# A nanobody against a DUF4911 protein: helix face, strand and loop

The site on this DUF4911 domain-containing protein from Desulfuromonadales poses a mixed chemical problem. Leucines and a phenylalanine form a hydrophobic patch where a helix meets a strand, with charged side chains, glutamines and a proline-containing loop around it. A binder has to cover the greasy part without stranding the polar groups beside it.

Target sequence: MLEKLYFIVSRKDIGYMRFILESYDGLLFMRTIDAAKGLIEVGFHPSRRQDALALLQSLTVEVGLEPADPPADLAEL

Starting nanobody: QVQLQESGGGLVQPGGSLRLSCAASGSISDFLFMGWYRQAPGKQREQVATIDIDGNPAYADSVKGRFTISRDNAKNTVYLQMNSLKPEDTAVYYCNAAPLGGRRGGGGSWGQGTQVTVSS

Here is the predicted structure of the unmutated complex.
Amino acid sequence: MLEKLYFIVSRKDIGYMRFILESYDGLLFMRTIDAAKGLIEVGFHPSRRQDALALLQSLTVEVGLEPADPPADLAEL
Amino acid sequence: QVQLQESGGGLVQPGGSLRLSCAASGSISDFLFMGWYRQAPGKQREQVATIDIDGNPAYADSVKGRFTISRDNAKNTVYLQMNSLKPEDTAVYYCNAAPLGGRRGGGGSWGQGTQVTVSS
Repeated sequence: MLEKLYFIVSRKDIGYMRFILESYDGLLFMRTIDAAKGLIEVGFHPSRRQDALALLQSLTVEVGLEPADPPADLAEL
Repeated sequence: QVQLQESGGGLVQPGGSLRLSCAASGSISDFLFMGWYRQAPGKQREQVATIDIDGNPAYADSVKGRFTISRDNAKNTVYLQMNSLKPEDTAVYYCNAAPLGGRRGGGGSWGQGTQVTVSS
């Protein structure tokens, strides 16, 4: 079961984020929830949490990620 | 919903110290990220420091060696110890957090913040 975090990022950086995350062999999984607002969902497996959080902390500095709540009423799929 | 309240700001001389507190209205034990951000007049909000659920900190380059972030899960509080303060540290400081699984919100909206002013 993936753990999930939500962030606001500049729309111009969404593609860069996806490119970077794909380089890490399934460490982080990104989904764009609201492209106009720059709302993204980032998931990782609990067994990889330390490495996933370390990468996210680095990206927070590089691309200015801001923590966000999930959209109201976001249902699990 | 967990709410976060910033406190501890004030007016201080260059080289001085302040300790900011981010008090949560409930448990922070499942917050995967918590952090401090700041916004100076005319500038965009920037990350200052974050601390993850395991206690690993990260800092913006401009504050490394001067600021220390910590969390106390028993007190539901995150702290930012600011030493060797400079005029460029003047800003409103905000706390924010990323809870596990999106089940509880502490992020998504910024509070009032706490003003830090470094002036001679």

All structures here are generated by a model, and the binding effects are predicted from those interfaces, not measured. Numbering runs sequentially along each chain and follows no antibody scheme.

In the starting design, binder Phe33 in CDR1 lies against target Leu5, Phe7, Leu53, Leu56 and Gln57. CDR2 follows the target helix, while binder Tyr37 and Asn96 meet target Pro67 and binder Arg45 forms a salt bridge with target Glu66. Every substitution below is in the binder, and each candidate is built on the running best.

## The CDRs around the central patch

Here Ala97Thr is examined, at a CDR3 position that only grazes target Pro67. Predicted binding is essentially unaffected by it. The threonine is just as peripheral, so its extra hydroxyl and methyl probably find little to do. The starting design remains the running best.

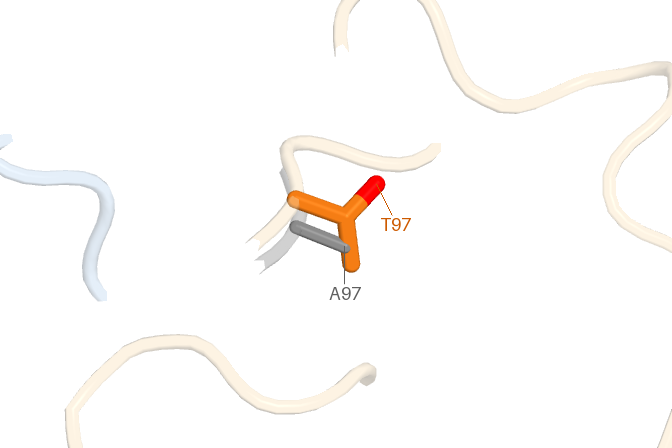
Ala97Thr has no target residue near enough to draw; in the close-ups, old side chains are gray, new ones orange and target residues blue. Dashes in these pictures mark polar contacts in a single prediction; the text counts only contacts that most of the models share.

The next candidate combines Asp52Gly, Pro57Gly and Ala58Val in CDR2 with Gly108Asp in CDR3. Asp52 rests on target Leu53 and Ala58 on target Gln57, while Pro57 skims that glutamine and Gly108 skims the target's Pro67–Asp69 loop. Against the running best, the prediction is weaker binding. The model finds no reliable pose, so the new contacts are unknown. The added glycines may loosen CDR2.

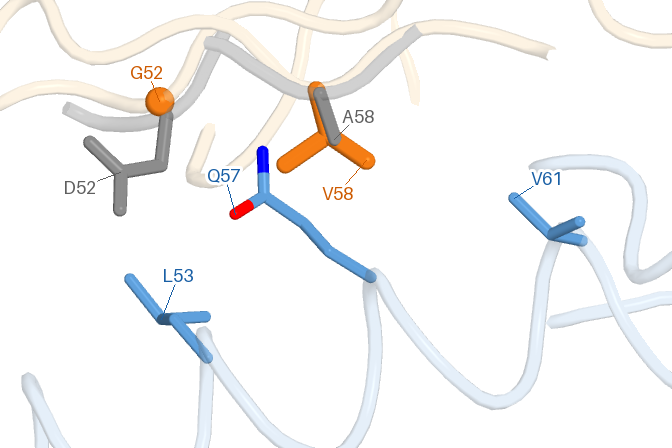
Ala58Val and Asp52Gly are overlaid on the earlier pose, with target Leu53, Gln57 and Val61.

Leu32Asn, Ala58Thr and Tyr59Leu replace residues that sit against target Leu5, against Gln57 and at the fringe of Val61, respectively. If these substitutions were made, binding would probably be severely compromised. No dependable pose emerges. An amide is a poor partner for a leucine, which makes Leu32Asn a suspect, though it is not tested alone.

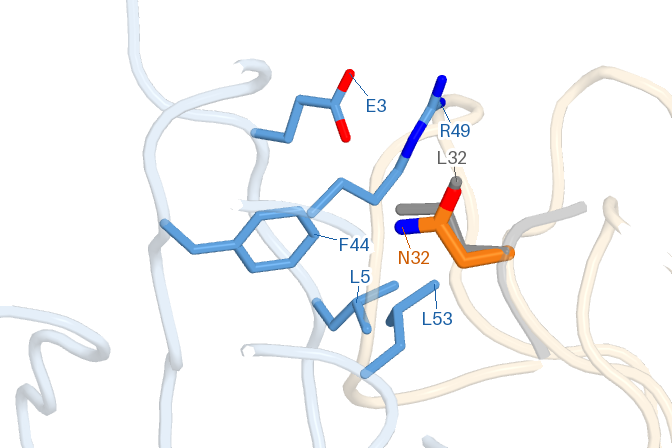
Leu32Asn is overlaid on the earlier pose, with target Glu3, Leu5, Phe44, Arg49 and Leu53.

Binder Leu32 covers target Leu5, Thr50 hydrogen-bonds to target Gln57, and Gly108 lies at the edge of the target loop. If we introduce Leu32Ile, Thr50Lys and Gly108Pro, what we expect to see is looser binding. The placement becomes uncertain. A long lysine may be unable to reproduce threonine's short-range hydrogen bond, and proline restricts the CDR3 backbone.

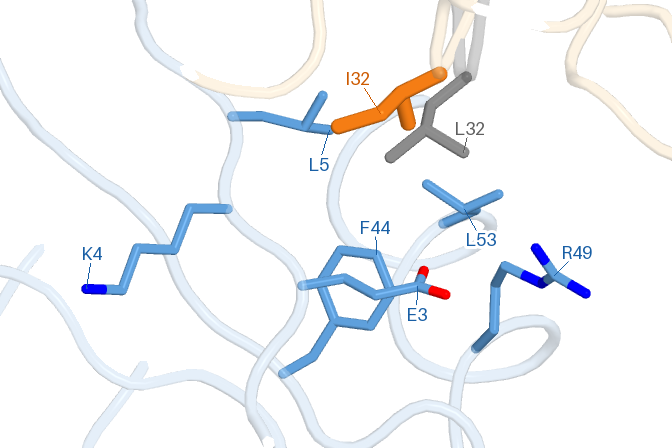
Leu32Ile is overlaid on the earlier pose, with target Glu3, Lys4, Leu5, Phe44, Arg49 and Leu53.

Ile51Val, Leu100Val and Gly108Tyr alter a faint contact with target Gln57, a close one with Glu3 and a faint one with the Pro67 loop. As for this set, the binder is predicted to end up binding worse. With no trustworthy pose, the cause is open, although tyrosine may be too bulky for the space beside the loop.

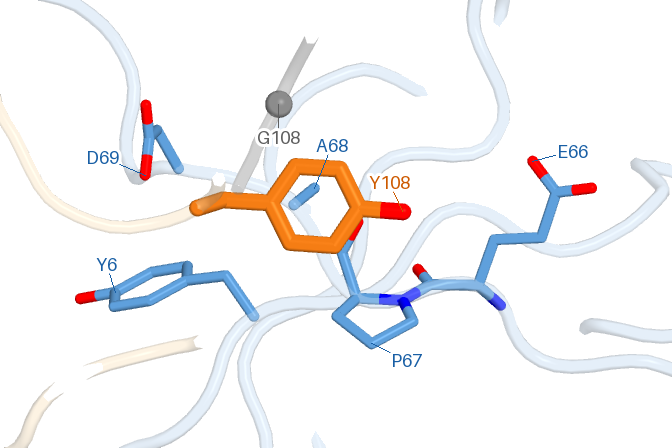
Gly108Tyr is overlaid on the earlier pose, with target Tyr6, Glu66, Pro67, Ala68 and Asp69.

Leu32Ile and Asp52Gly, at positions touching target Leu5 and Leu53, now appear with Gly108Ser beside the target loop. This binder should bind the target less avidly than the running best. Its pose is unresolved. Isoleucine branches nearer the backbone than leucine and glycine has no side chain, so coverage of both target leucines may suffer.

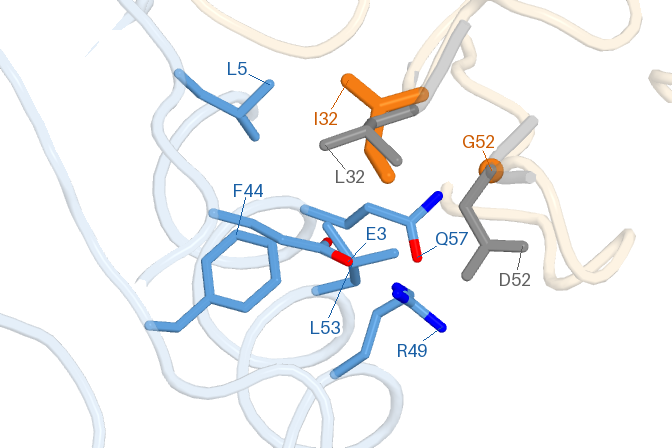
Leu32Ile and Asp52Gly are shown with target Glu3, Leu5, Phe44, Arg49, Leu53 and Gln57.

## Binder Phe33 and its neighbors

Here Phe33Arg is examined alone, replacing the ring that spans target Leu5, Phe7, Leu53, Leu56 and Gln57. Predicted binding is diminished by it, and the model cannot settle on a pose. The likely reason is that a charged group is costly to bury among leucines, with no acid in the patch to pair with it.

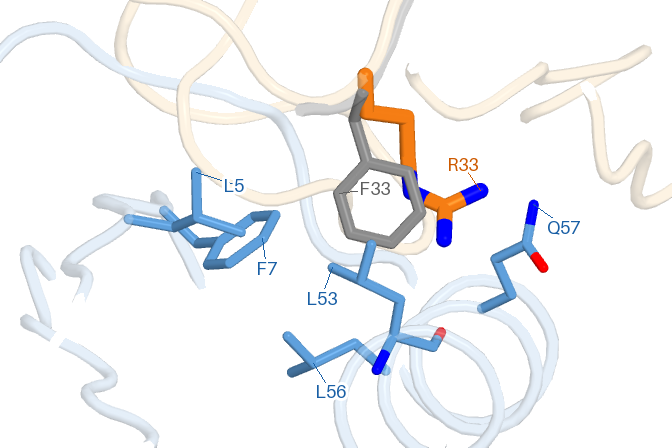
Phe33Arg is overlaid on the earlier pose, with target Leu5, Phe7, Leu53, Leu56 and Gln57.

Phe33Trp and Asp52Trp enlarge the residues on that patch and on target Leu53. They come with Pro57Asn and Pro99Leu, whose prolines lightly brush target Gln57 and Leu5. Compared with the running best, the candidate is computed to be weaker. It has no convincing pose. Two indoles may crowd the helix face, but the proline replacements could also be responsible.

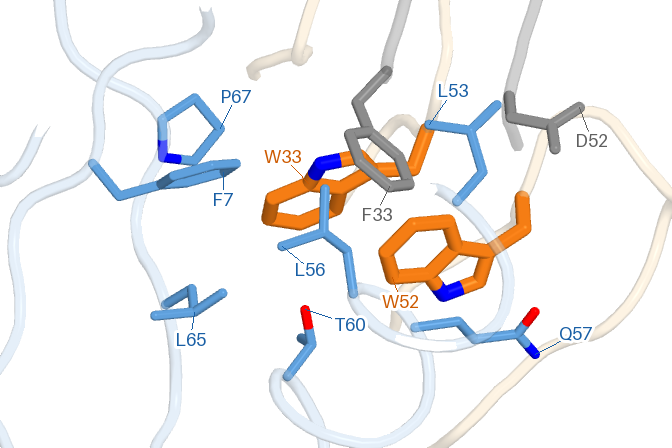
Phe33Trp and Asp52Trp are shown with target Phe7, Leu53, Leu56, Gln57, Thr60, Leu65 and Pro67.

Leu32Asn and Leu100Tyr change the residues against target Leu5 and Glu3. Alongside them, Gly105Asp changes a glycine just within reach of target Asp69, and Gly106Arg one with no lasting contact. If all were made, binding would probably be compromised. The pose is again doubtful. Lost hydrophobic cover at position 32 and an acid near target Asp69 are both plausible costs. The starting design is still the running best.

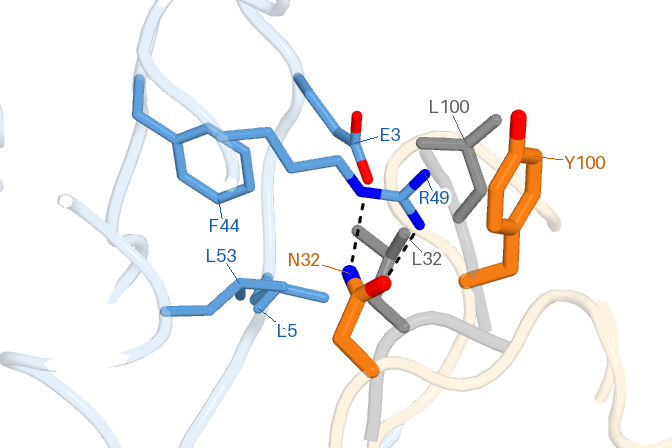
Leu32Asn and Leu100Tyr are shown with target Glu3, Leu5, Phe44, Arg49 and Leu53.

## The helix rim and the N-terminal strand

Binder Asp54 has no stable target partner, Pro57 hardly meets target Gln57, and Ala98 falls just short of packing on target Leu5 and Pro67. If we introduce Asp54Tyr, Pro57Thr and Ala98His, what the model shows is tighter binding, and this candidate becomes the running best.

Tyr54 lies across target Arg49, Gln50 and Leu53, His98 reaches Leu5, Phe7 and Pro67, and Thr57 stays marginal. Elsewhere, binder Gln47 hydrogen-bonds to target Thr60 and binder Gly107 to the backbone of Ala68, while binder Leu100 leaves Glu3. The rings probably cover surface that the short side chains left open, though their shares cannot be separated.

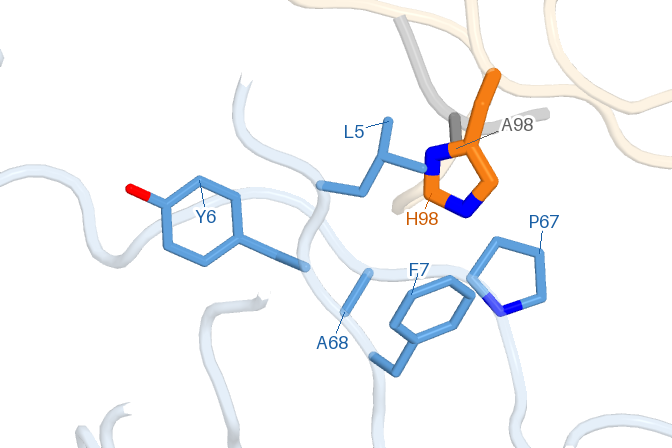
Ala98His is shown with target Leu5, Tyr6, Phe7, Pro67 and Ala68.

Next come Asp52Thr, Leu100Asp, Gly102Arg and Gly108Ala. In the running best, Asp52 is only loosely near target Leu53 and Gln57, Leu100 near Glu3 and Arg49, and Gly108 near Ala68 and Asp69; Gly102 has no regular contact. As for these substitutions, the binder ends up binding better in the prediction, and all are carried forward.

Thr52 settles on target Leu53. Asp100 hydrogen-bonds to the backbone of target Lys4, despite lying near the like-charged Glu3, and binder Gly101 pairs with that backbone too. Arg102 runs along target Leu2 to Lys4, bonding to the Leu2 backbone. Ala108 fits against target Pro67 and Ala68 and makes a backbone hydrogen bond to Asp69, and binder Tyr54 gains a bond to target Arg49. Fastening CDR3 to the strand plausibly outweighs some lost packing by binder Phe33 and His98.

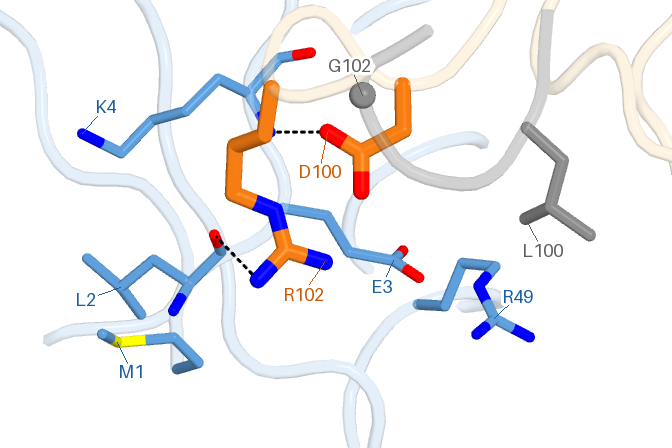
Gly102Arg and Leu100Asp are shown with target Met1, Leu2, Glu3, Lys4 and Arg49.

Thr50Asn and Asn96Tyr change the residues bonded to target Gln57 and resting on Pro67, while Asp100Tyr and Arg102Ala change those holding the Leu2–Lys4 stretch. The resulting binder should bind far less avidly than the running best.

Asn50 still bonds to target Gln57 and Tyr96 still meets Pro67. However, Tyr100 turns to target Arg49, Ala102 loses touch with the target, and binder Gly101 no longer pairs with Lys4. Release of the strand is the likeliest explanation, although binder Tyr37 also leaves Pro67.

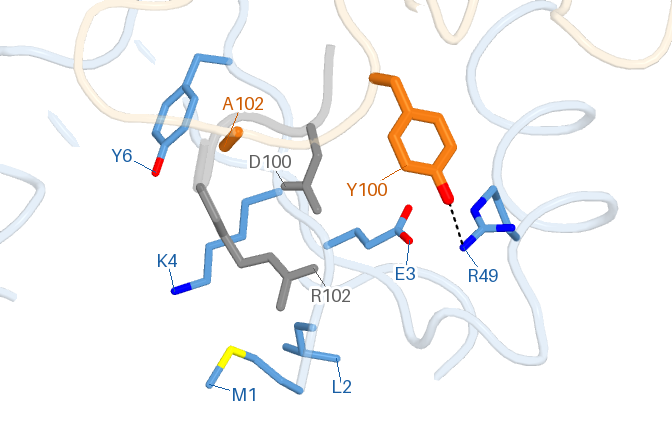
Arg102Ala and Asp100Tyr are shown with target Met1, Leu2, Glu3, Lys4, Tyr6 and Arg49.

Here Leu32Glu, Phe33Asp and Gly107Arg are examined. Leu32 touches target Leu5, Phe33 currently leans on Gln57 and Thr60, and Gly107 passes close to Asp69 and Pro70. Predicted binding is greatly diminished, with no credible pose. Carboxylates are hard to strip of water, so placing them over the hydrophobic patch probably costs heavily, in keeping with Phe33Arg.

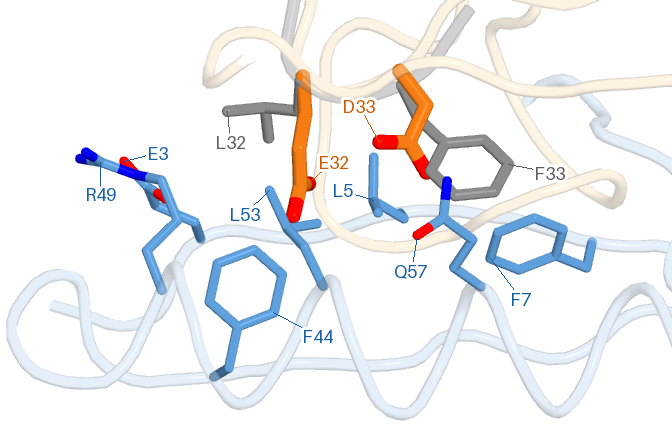
Phe33Asp and Leu32Glu are overlaid on the earlier pose, with target Glu3, Leu5, Phe7, Phe44, Arg49, Leu53 and Gln57.

## CDR3 along the strand and CDR2 on the helix

Pro99Ser changes a single CDR3 residue that makes only glancing contact with target Lys4 and Leu5. Against the running best, it is predicted to be much stronger, and it is carried forward.

The serine is no closer to the target, so its own contacts do not explain the gain. Binder Phe33 returns to target Leu5 and Leu53, and Leu32 reaches Arg49, while Arg102 gives up packing on Leu2 and Glu3. A small, less constrained residue may let the loops seat better. Removing proline is not a guarantee, as the earlier candidate containing Pro99Leu shows.

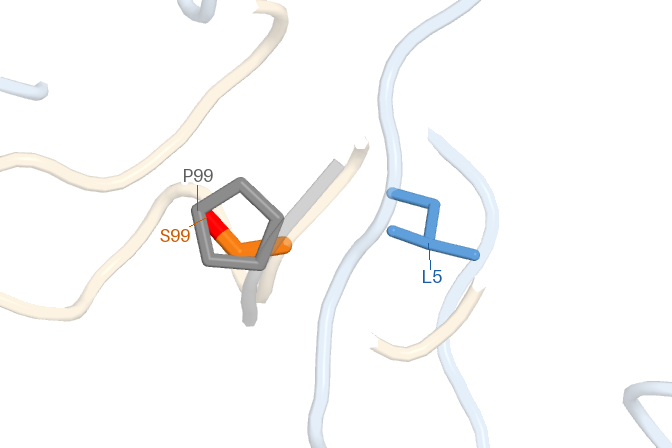
Pro99Ser is shown with target Leu5.

Binder Thr57 skirts target Gln57. His98 covers target Leu5, Phe7 and Pro67 and bonds to the Tyr6 backbone, and Gly101 pairs with the Lys4 backbone. If Thr57Asn, His98Tyr and Gly101Tyr were introduced, binding would probably be compromised.

Asn57 remains peripheral. Tyr98 keeps the histidine's partners and adds a bond to the backbone of target Ala68, while Tyr101 spreads over target Tyr6, Pro70 and Ala75. The glycine's backbone pairing disappears, however, and may be worth more than the added aromatic surface. The running best stands.

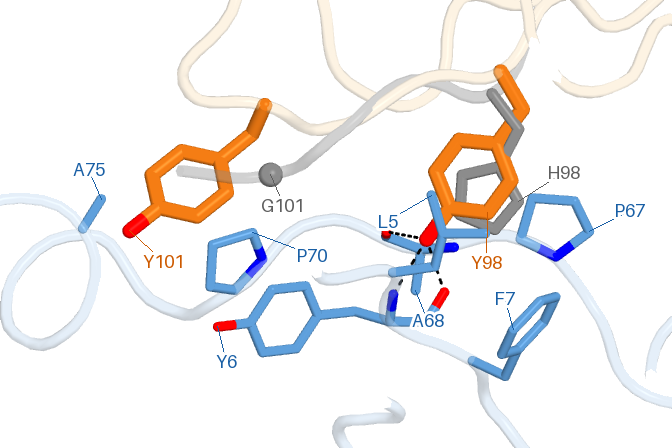
His98Tyr and Gly101Tyr are shown with target Leu5, Tyr6, Phe7, Pro67, Ala68, Pro70 and Ala75.

Binder Asp100 bonds to the backbone of target Lys4 while pressing against the acidic Glu3. If we introduce Asp100Glu, what we expect is steady binding. Glutamate keeps the bond and the packing and avoids the close approach of like charges, while binder Leu32 slips off target Arg49. The repulsion seems minor or offset, and Asp100 stays.

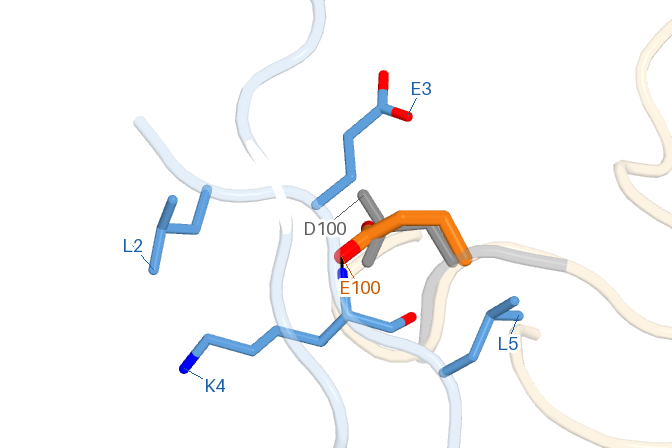
Asp100Glu is shown with target Leu2, Glu3, Lys4 and Leu5.

Thr52Asp, Tyr54Asp and His98Ala restore starting residues and come with Ser99Ala. Thr52 and Tyr54 cover the target helix around Leu53, His98 bridges the target's strand and Pro67, and Ser99 sits lightly beside Lys4 and Leu5. As for this combination, the modelled binder ends up binding much worse.

Both aspartates fall almost out of contact, Ala98 retains only target Pro67, and Ala99 stays marginal. New bonds from binder Tyr37 and Trp110 to the target loop's backbone evidently do not compensate. The result supports the joint value of positions 52, 54 and 98 without ranking them.

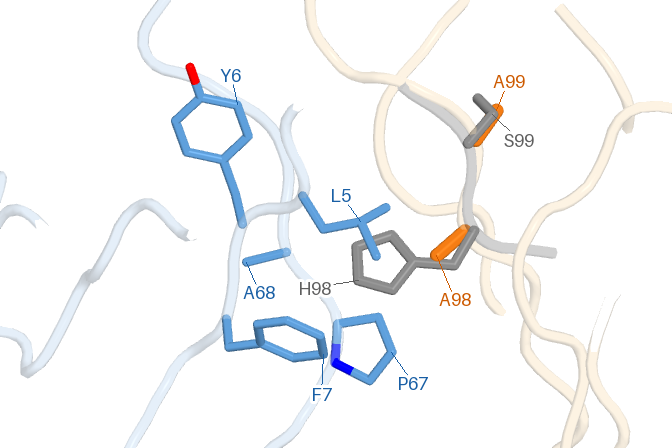
His98Ala and Ser99Ala are shown with target Leu5, Tyr6, Phe7, Pro67 and Ala68.

Ile51Leu, Tyr54Phe and Arg102Tyr replace, in turn, a slight contact with target Gln57, a ring on the helix that hydrogen-bonds to Arg49, and a side chain lying on Met1 and Lys4. This binder should bind about as avidly as the running best, which is retained.

Leu51 stays at the margin, Phe54 keeps the helix packing without the hydrogen bond, and Tyr102 rests on target Lys4 and Leu74. Unless opposing effects cancel, the ring at 54 matters more than its hydroxyl, and position 102 does not require a charge.

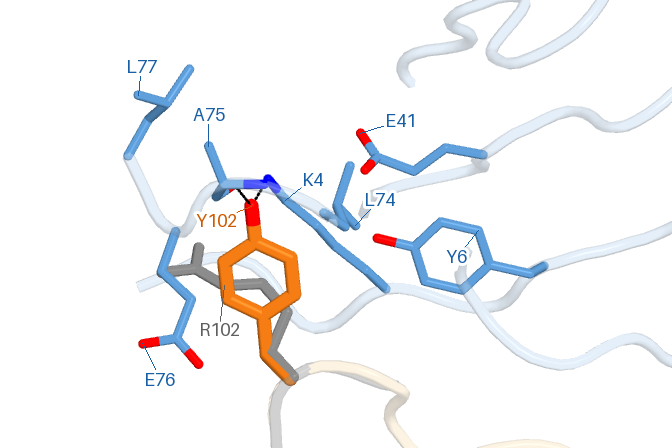
Arg102Tyr is shown with target Lys4, Tyr6, Glu41, Leu74, Ala75, Glu76 and Leu77.

## What the target asks of a binder

The best design overall carries Asp52Thr, Asp54Tyr, Pro57Thr, Ala98His, Pro99Ser, Leu100Asp, Gly102Arg and Gly108Ala. It is predicted to bind far better than the starting design, with a confidently modelled interface.

Final sequence: QVQLQESGGGLVQPGGSLRLSCAASGSISDFLFMGWYRQAPGKQREQVATITIYGNTAYADSVKGRFTISRDNAKNTVYLQMNSLKPEDTAVYYCNAHSDGRRRGGGASWGQGTQVTVSS

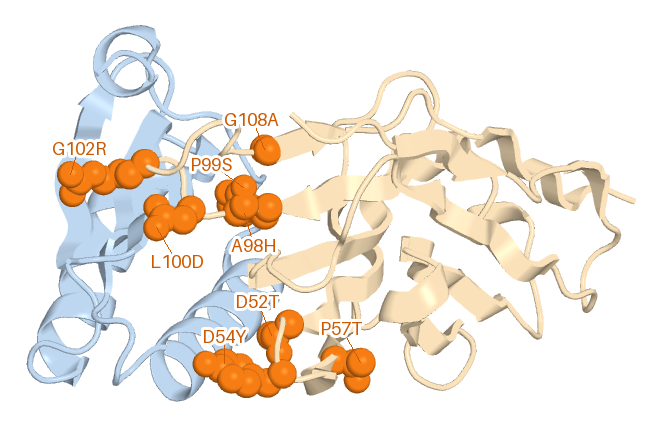
The final complex has the target in pale blue, the binder in pale orange and the side chains that differ from the start as orange spheres.

The predictions favor hydrophobic cover from binder Leu32 and Phe33 over target Leu5, Leu53 and Leu56. On the helix, they favor threonine at binder position 52, an aromatic ring at 54, and hydrogen bonds to target Gln57 from Thr50 and Asn56. Binder Tyr37, Asn96, Trp110 and a small Ala108 surround target Pro67, with binder Arg45 paired to Glu66.

In CDR3, the favored arrangement has His98 spanning target Leu5, Phe7 and Pro67, followed by serine at 99, the only gain traced to a single substitution. Aspartate or glutamate at 100 and glycine at 101 hold the backbone of target Lys4, and a large side chain at 102 lies alongside it.

The predictions disfavor charge at binder position 33. With less certainty, because those substitutions come in groups, they also disfavor polar residues at 32, short side chains at 54 and 98, and tyrosines at 100 or 101 that trade away the pairing with the target's strand.